Antibody Fv substitutions against a Rhodobacterales aryl-sulfate sulfotransferase

The antibody Fv covers a surface of helices and adjoining loops on an aryl-sulfate sulfotransferase from Rhodobacterales, where glutamates and lysines lie alongside hydrophobic side chains. All complexes described here are computer models, and the outcomes drawn from them are predictions, not measurements.

Target sequence, possibly a single domain: MRPRKRSLILNGHNTSVSLEDLFWEELKNIAKEEELSINQLVAKIDESRNFEKSGLATELREFVLKHHLKKK

Starting Fv: VH: QVQLVQSGAEVKKPGASVKVSCKASGYTFTSGKINWMRQAPGQGLEWMGWINTNTGYATYADKFQGRVTFTLDTSISTAYMELSRLRSDDTAVYYCARELMVSPLSRLFDIWGQGTLVTVSS VL: DVVMTQSPLSLPVTLGQPASISCRSSQSYLSRRRKLQLHWYLQKPGQSPQLLIYEASNRFSGVPDRFSGSGSGTDFTLKISRVEAEDVGVYYCMQDVLFLYTFGQGTKLEIK

Predicted starting complex, target first:
Amino acid sequence: MRPRKRSLILNGHNTSVSLEDLFWEELKNIAKEEELSINQLVAKIDESRNFEKSGLATELREFVLKHHLKKK
Amino acid sequence: QVQLVQSGAEVKKPGASVKVSCKASGYTFTSGKINWMRQAPGQGLEWMGWINTNTGYATYADKFQGRVTFTLDTSISTAYMELSRLRSDDTAVYYCARELMVSPLSRLFDIWGQGTLVTVSS
Amino acid sequence: DVVMTQSPLSLPVTLGQPASISCRSSQSYLSRRRKLQLHWYLQKPGQSPQLLIYEASNRFSGVPDRFSGSGSGTDFTLKISRVEAEDVGVYYCMQDVLFLYTFGQGTKLEIK
């Protein structure tokens, strides 16, 4: 499974992240579940990450995995 | 009038289970989440988790994972919290609360149930 | 992993005097706007908690203007300009981090 470029608008700025289809689709599912747009969910995750230690794609994959593991 | 009304006090023995109900009225029940908290006597509030009333998915705080289950009966606008394998330190008042999204980045609990005392003693 | 630390844990106050309660999040970073995720609740004796301040500084409906909140990042403060008898109870800060919630230990305000 290869990562694909995903366009985003975060805090008014165009940016992108490379994510595999499985992670991207699950992010979209979580956004729908939380009644957020994908941009809003990614912005929330971006606001919560350690700015110095990891890139956005890594934080998104970790969020998806942790969310899935806590889901009953 | 928006409110959450919980079931009455319960007395349980160690090892048993308890199921607390939380009935919503005055708003669209399936429009958000119900969060559960507890408060042991003389202690602070402790978040237990939430259930999404639209999807039925639940998330539990690590401390309660494996012992607590949240369920719904949307036909009567009611959420349930079941805690199993009760211990004496599970003695607490249990609260449900409605989650309100005030902005995409901000969520809070605007309406709380009246609380349900669960006493676990031998 | 988020821990919310309140101080003081016990706050005896003379009626009519100011009160100040602080709340600190264990998560620390300089560029984050954590105030949107920080809320204050009051639990009066024998009652359920009630929302008091949301997003660090906004008073909820019906909350008197003697209550104010401030702060950002990891450090937040709730102030009461002139304590009244009805303000007795336990004050909790709460933080939302990615749909997981954490309460501070509570600050018990009493009239001495």
């Amino acid at each position: 499974m290869r990562p694909r470029k995903r366009s985003l608008i975060l805090n008014g700025h165009n940016t992108s992240v490379s994510l595999e289809d499985l992670f991207w689709e699950e992010l979209k599912n979580i956004a729908k579940e939380e009644e957020l747009s994908i941009n809003q969910l990614v912005a929330k995750i971006d606001e919560s990450r350690n700015f110095e230690k990891s890139g956005l794609a890594t934080e998104l994959r970790e969020f998806v995995l942790k969310h899935h593991l806590k889901k009953k | 009038q928006v409110q959450l009304v919980q079931s009455g006090a319960e007395v349980k023995k160690p090892g048993a289970s308890v199921k607390v109900s939380c009935k919503a009225s005055g708003y669209t029940f399936t429009s958000g989440k119900i969060n559960w908290m507890r408060q042991a006597p003389g202690q602070g509030l402790e978040w237990m988790g939430w259930i999404n009333t639209n999807t039925g998915y639940a998330t539990y705080a690590d401390k309660f994972q494996g012992r607590v289950t949240f369920t719904l009966d949307t036909s009567i606008s009611t959420a349930y919290m079941e805690l199993s394998r009760l211990r004496s330190d599970d003695t607490a008042v249990y609260y449900c609360a409605r989650e309100l999204m005030v902005s995409p980045l901000s969520r809070l609990f605007d309406i709380w149930g009246q609380g349900t005392l669960v006493t676990v003693s031998s | 992993d988020v821990v919310m630390t309140q101080s003081p844990l016990s706050l005896p106050v003379t009626l009519g005097q100011p009160a100040s309660i602080s709340c600190r999040s264990s998560q620390s970073y300089l560029s984050r706007r954590r105030k949107l995720q920080l809320h204050w609740y009051l639990q009066k004796p024998g009652q359920s908690p009630q929302l008091l301040i949301y997003e660090a500084s906004n008073r909820f409906s019906g909350v008197p203007d003697r209550f104010s909140g401030s702060g950002s990042g990891t450090d937040f403060t709730l102030k009461i300009s002139r304590v009244e008898a009805e303000d007795v109870g336990v004050y909790y800060c709460m933080q939302d981090v990615l749909f997981l919630y954490t309460f501070g230990q509570g600050t018990k305000l009493e009239i001495k």

Numbering is sequential along each chain and follows no antibody scheme. Each candidate is made from, and compared with, the best design so far, called the incumbent.

Heavy-chain Arg107Glu is predicted to weaken binding greatly. This CDR-H3 arginine forms a salt bridge with target Glu34 and hydrogen-bonds to its backbone, whereas the candidate cannot be placed reliably on the target. Glutamate can supply neither interaction and probably repels Glu34.

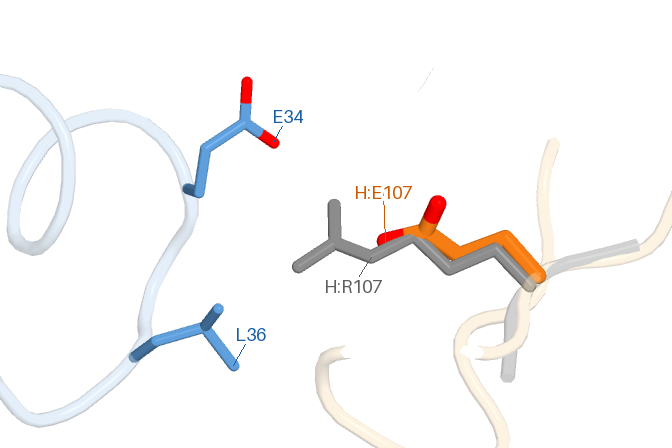
Heavy-chain Arg107Glu, overlaid on the incumbent's pose, with the old side chain in gray, the new one in orange and target Glu34 and Leu36 in blue. Only one of the repeated predictions is pictured each time, with dashes for its possible hydrogen bonds; only those that persist from model to model count as bonds in the text.

Light-chain Leu98Asn is predicted to weaken binding. The CDR-L3 leucine rests against target Lys44, Ile45, Ser48 and Phe63; with asparagine, the binding arrangement becomes uncertain. The residues are similar in size, which suggests that a polar amide suits this largely nonpolar patch poorly.

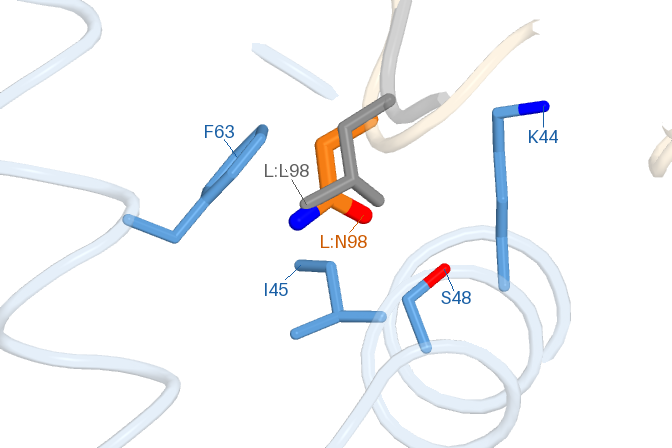
Light-chain Leu98Asn with target Lys44, Ile45, Ser48 and Phe63.

For light-chain Phe99Tyr, the prediction is much weaker binding. The phenylalanine, also in CDR-L3, nestles among target Glu34, Leu41, Lys44 and Phe63, and the candidate yields no dependable complex. Tyrosine adds only a hydroxyl, so the site may lack either room or a hydrogen-bonding partner for it.

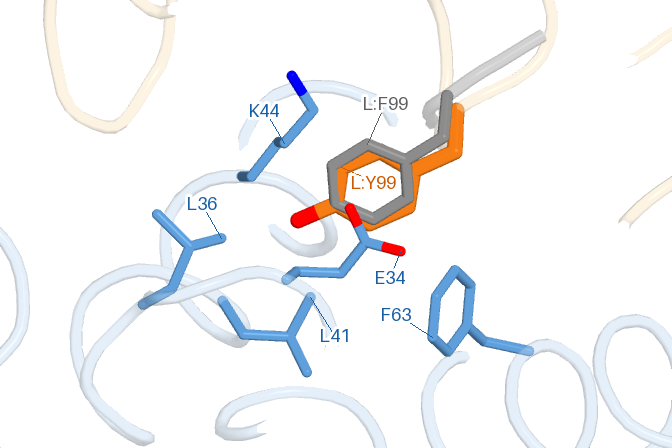
Light-chain Phe99Tyr with target Glu34, Leu36, Leu41, Lys44 and Phe63.

Heavy-chain Arg107Met is predicted to weaken binding severely. Methionine is long and flexible but cannot reproduce arginine's bonds to target Glu34, and the Fv's placement is unresolved. Since neutral and acidic replacements both fare badly, losing those bonds appears costly even without charge repulsion.

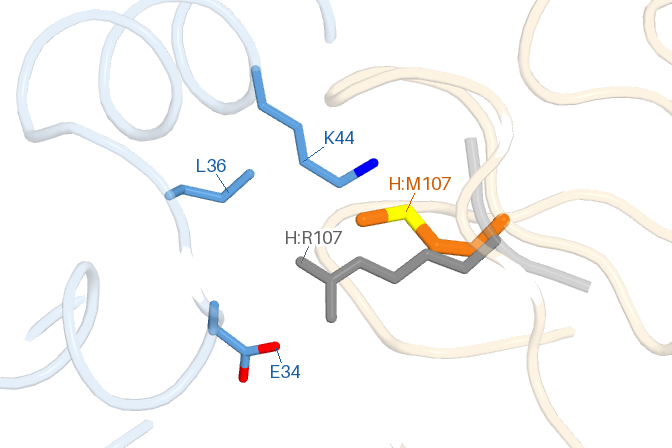
Heavy-chain Arg107Met with target Glu34, Leu36 and Lys44.

A large loss of binding is predicted for light-chain Phe99Ile. The model no longer settles on a clear complex. Isoleucine is hydrophobic, but its shorter, branched side chain probably cannot fill the space that the flat ring occupies beside target Leu41 and Phe63.

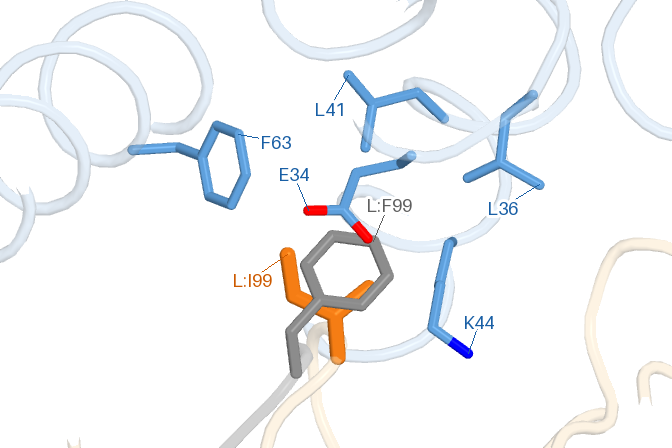
Light-chain Phe99Ile with target Glu34, Leu36, Leu41, Lys44 and Phe63.

Light-chain Phe99Asn is predicted to weaken binding sharply. Asparagine gives up both the bulk and the nonpolar surface of the ring, and its contacts cannot be assigned with confidence. Together with tyrosine and isoleucine, it suggests that this site selects for shape as well as hydrophobicity. The starting design remains the incumbent.

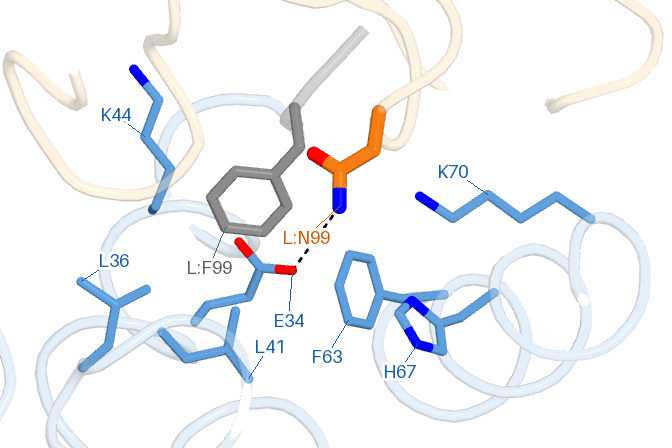
Light-chain Phe99Asn with target Glu34, Leu36, Leu41, Lys44, Phe63, His67 and Lys70.

Heavy-chain Ala58Asp is predicted to strengthen binding, and the candidate becomes the incumbent. The CDR-H2 alanine shares a backbone-to-backbone hydrogen bond with target Lys72, while aspartate only grazes target Lys70 and Lys72. These contacts do not account for the gain, although a negative charge may be attracted to the lysine-rich end of the target chain.

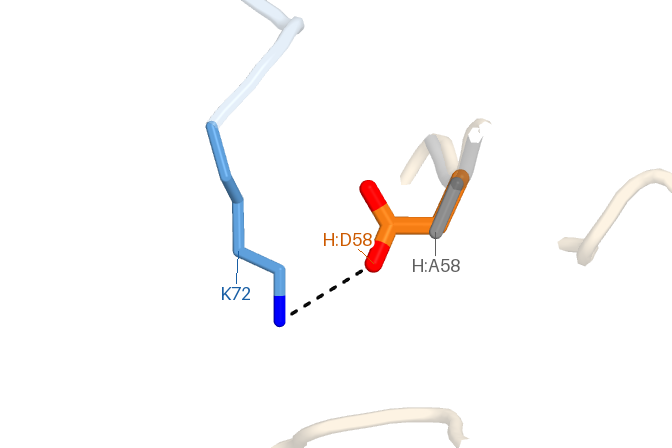
Heavy-chain Ala58Asp with target Lys72.

Light-chain Tyr29Lys leaves predicted binding about the same and is not kept. The CDR-L1 tyrosine lies against target Asn50. Lysine instead hydrogen-bonds to the backbone of target Asp46 and touches Glu47 and Phe51, apparently trading one set of contacts for another of similar value.

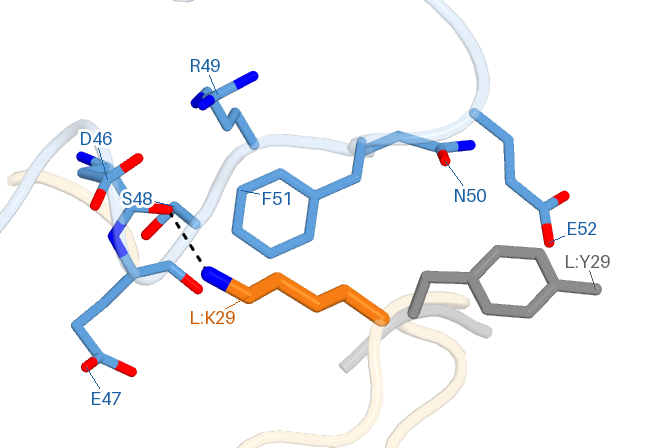
Light-chain Tyr29Lys with the target segment from Asp46 to Glu52.

Stronger binding is predicted for heavy-chain Tyr57His, which joins Ala58Asp in the incumbent. The CDR-H2 tyrosine leans on target Glu33 and Lys71; histidine keeps the Lys71 contact and hydrogen-bonds to Glu33. Elsewhere, the backbone of light-chain Arg33 gains a hydrogen bond to target Glu47. The smaller, polar ring may suit the neighboring glutamate in this design, but the gain cannot be assigned to either bond alone.

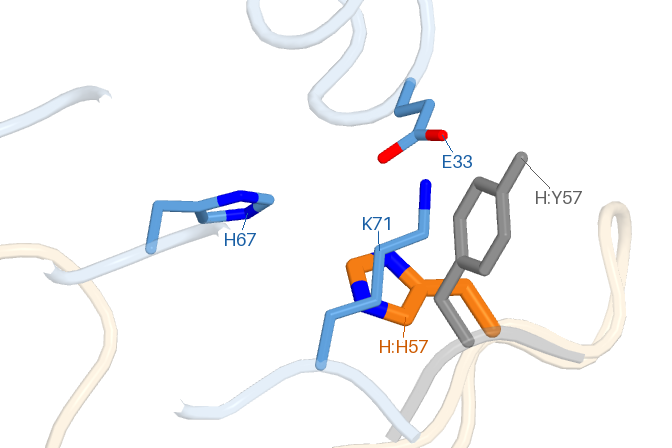
Heavy-chain Tyr57His with target Glu33, His67 and Lys71.

Heavy-chain Ser106Asp is predicted to weaken binding and is set aside. The CDR-H3 serine just brushes target Lys44, and aspartate makes no lasting contact. Backbone hydrogen bonds from heavy-chain Tyr60 to target Lys70 and from light-chain Arg33 to target Glu47 disappear, suggesting that the added charge shifts the loop or the seating of the Fv.

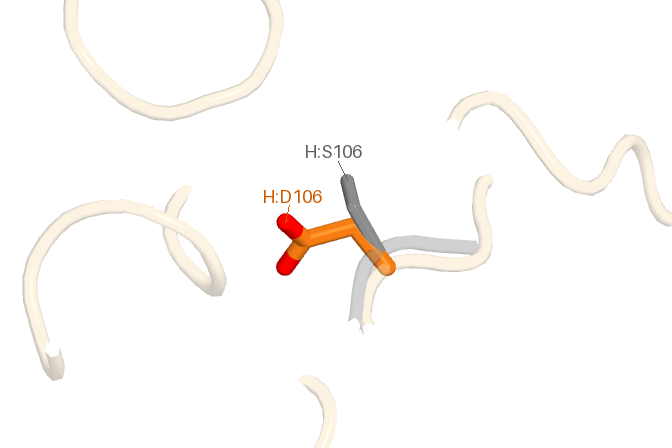
Heavy-chain Ser106Asp, with no target residue near enough to be drawn.

With light-chain Arg32Ser, predicted binding is essentially unchanged, so the incumbent stands. The CDR-L1 arginine only skims target Asn11 and Glu47, and serine retains a faint contact with Glu47. Light-chain Tyr29 also loses its packing against target Ser48, seemingly at little cost.

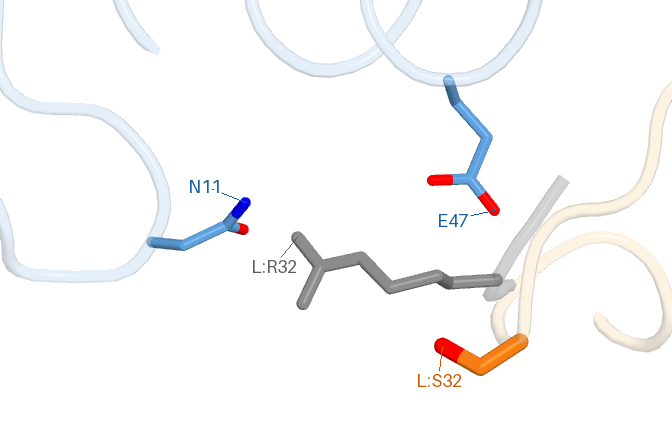
Light-chain Arg32Ser with target Asn11 and Glu47.

Light-chain Asp96Glu is predicted to strengthen binding and is carried forward. Either acid at this CDR-L3 position forms a salt bridge with target Lys44, and glutamate's extra methylene may allow better geometry. The other changes offer no clear explanation: heavy-chain Arg107 now lies near the like charge of target Lys44, heavy-chain Tyr60 and Leu105 lose backbone hydrogen bonds to target Lys70 and Lys44, respectively, and light-chain Tyr29 loses packing against target Ser48.

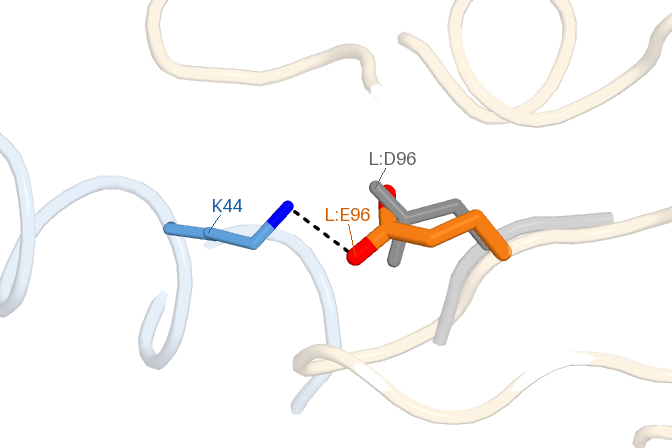
Light-chain Asp96Glu with target Lys44.

Heavy-chain His57Tyr, a reversion, makes little difference to predicted binding, and histidine stays. Tyrosine rests on target Glu33 and Lys71 without the hydrogen bond to Glu33, and heavy-chain Asp58 loses its packing against target Lys72. The earlier advantage of histidine may therefore depend on the rest of the design, which now includes light-chain Glu96.

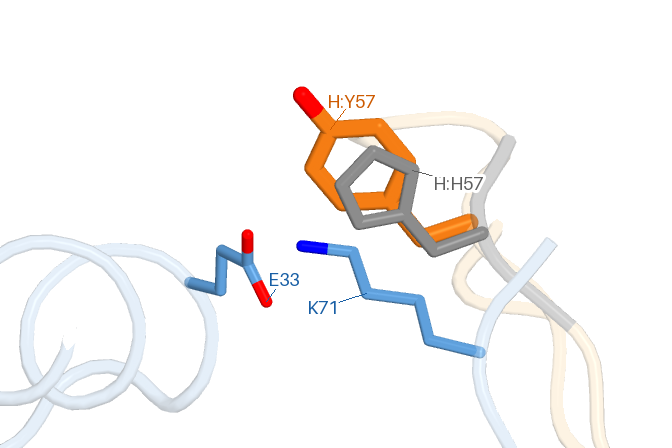
Heavy-chain His57Tyr with target Glu33 and Lys71.

Light-chain Arg32Ser, applied to the present incumbent, is predicted to be neutral and is not adopted. Here the arginine forms a salt bridge with target Glu47, while serine has no stable contact. Light-chain Ser31 also loses its hydrogen bond to the backbone of that glutamate. Water may compensate for these polar interactions, leaving them little net value.

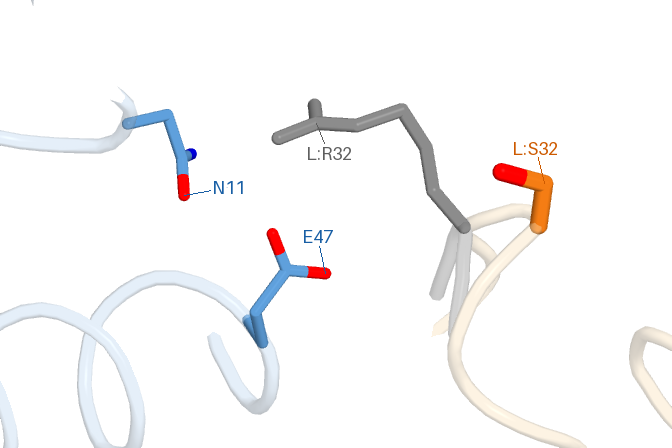
Light-chain Arg32Ser in the design carrying light-chain Glu96, with target Asn11 and Glu47.

Predicted binding holds steady with light-chain Arg34Asp, and the incumbent is retained. Neither residue at this CDR-L1 position engages the target consistently, which probably explains why a charge reversal is tolerated.

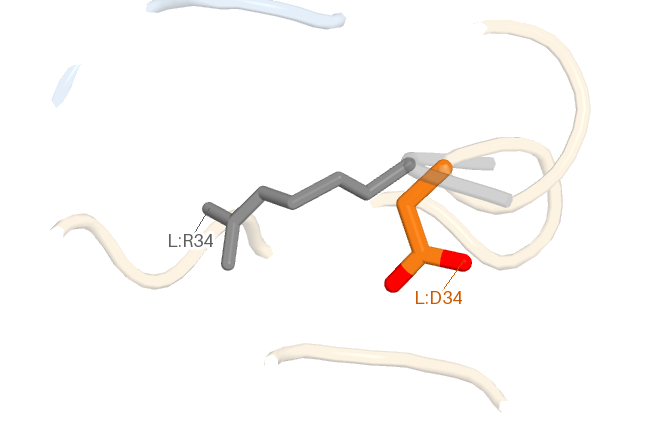
Light-chain Arg34Asp, with no target residue close enough to appear.

Light-chain Tyr29Asp is predicted neither to strengthen nor to weaken binding appreciably, so tyrosine remains. In this incumbent, it hydrogen-bonds to the backbone of target Ser48 and lies along Arg49 and Asn50, whereas aspartate touches and hydrogen-bonds to Asn50. Light-chain Gln37 loses its hydrogen bond to target Ser48, but heavy-chain Thr55 meets target Glu33 and heavy-chain Tyr60 regains its backbone bond to target Lys70. The gains and losses plausibly cancel.

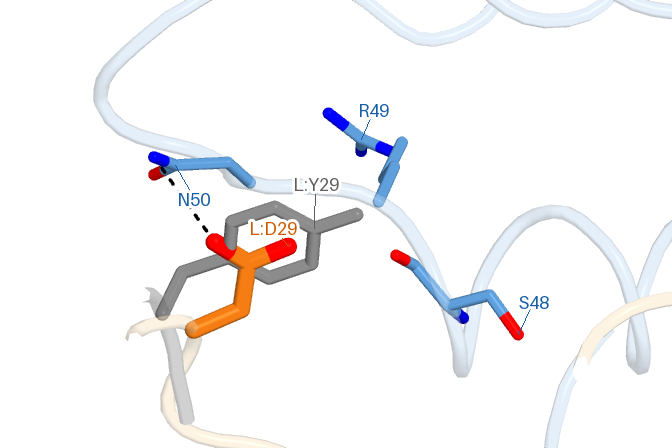
Light-chain Tyr29Asp with target Ser48, Arg49 and Asn50.

No appreciable change in binding is predicted for light-chain Ser31Asp, which is not kept. The CDR-L1 serine hydrogen-bonds to the backbone of target Glu47, while aspartate places a negative charge near that glutamate. A restored backbone hydrogen bond between heavy-chain Leu105 and target Lys44 may offset the repulsion.

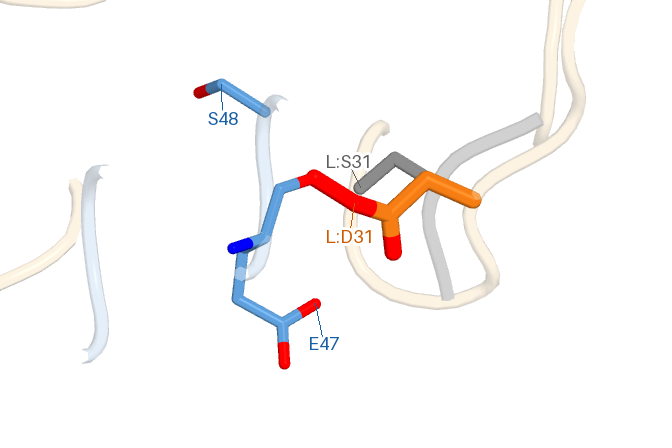
Light-chain Ser31Asp with target Glu47 and Ser48.

The best design overall combines heavy-chain Tyr57His and Ala58Asp with light-chain Asp96Glu. Its interface is modeled with confidence, and it is predicted to bind far more strongly than the starting Fv.

Final Fv: VH: QVQLVQSGAEVKKPGASVKVSCKASGYTFTSGKINWMRQAPGQGLEWMGWINTNTGHDTYADKFQGRVTFTLDTSISTAYMELSRLRSDDTAVYYCARELMVSPLSRLFDIWGQGTLVTVSS VL: DVVMTQSPLSLPVTLGQPASISCRSSQSYLSRRRKLQLHWYLQKPGQSPQLLIYEASNRFSGVPDRFSGSGSGTDFTLKISRVEAEDVGVYYCMQEVLFLYTFGQGTKLEIK

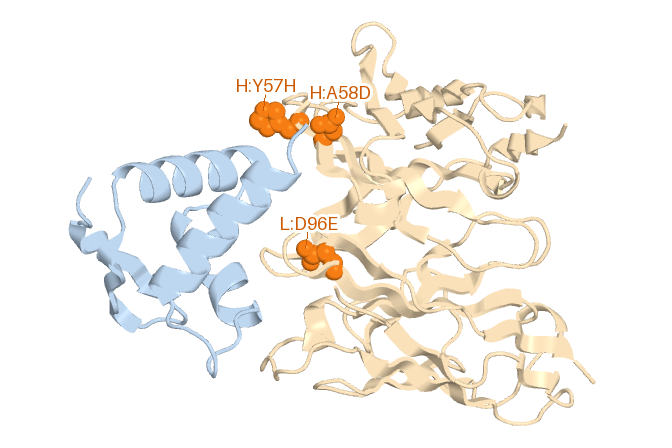
The whole final complex, with the target in pale blue, the Fv in pale orange, and heavy-chain His57 and Asp58 and light-chain Glu96 as orange spheres.

The predictions favor a binder anchored by CDR-H3 and CDR-L3. Heavy-chain position 107 calls for arginine, which engages both the charge and the backbone of target Glu34. The nonpolar surface around target Leu41, Ile45 and Phe63 is best served, among the residues tried, by leucine at light-chain 98 and phenylalanine at light-chain 99. Around these anchors, the models prefer glutamate to aspartate at light-chain 96, opposite target Lys44, and aspartate to alanine at heavy-chain 58, near the target's terminal lysines. Histidine suits heavy-chain 57, although tyrosine does about as well in the final design.

The changes to avoid are removing or reversing the charge at heavy-chain 107, placing a polar amide at light-chain 98, hydroxylating or replacing the ring at light-chain 99, and introducing aspartate at heavy-chain 106. Light-chain positions 29, 31, 32 and 34 accept the substitutions tried with little predicted effect on binding, even where they touch the target.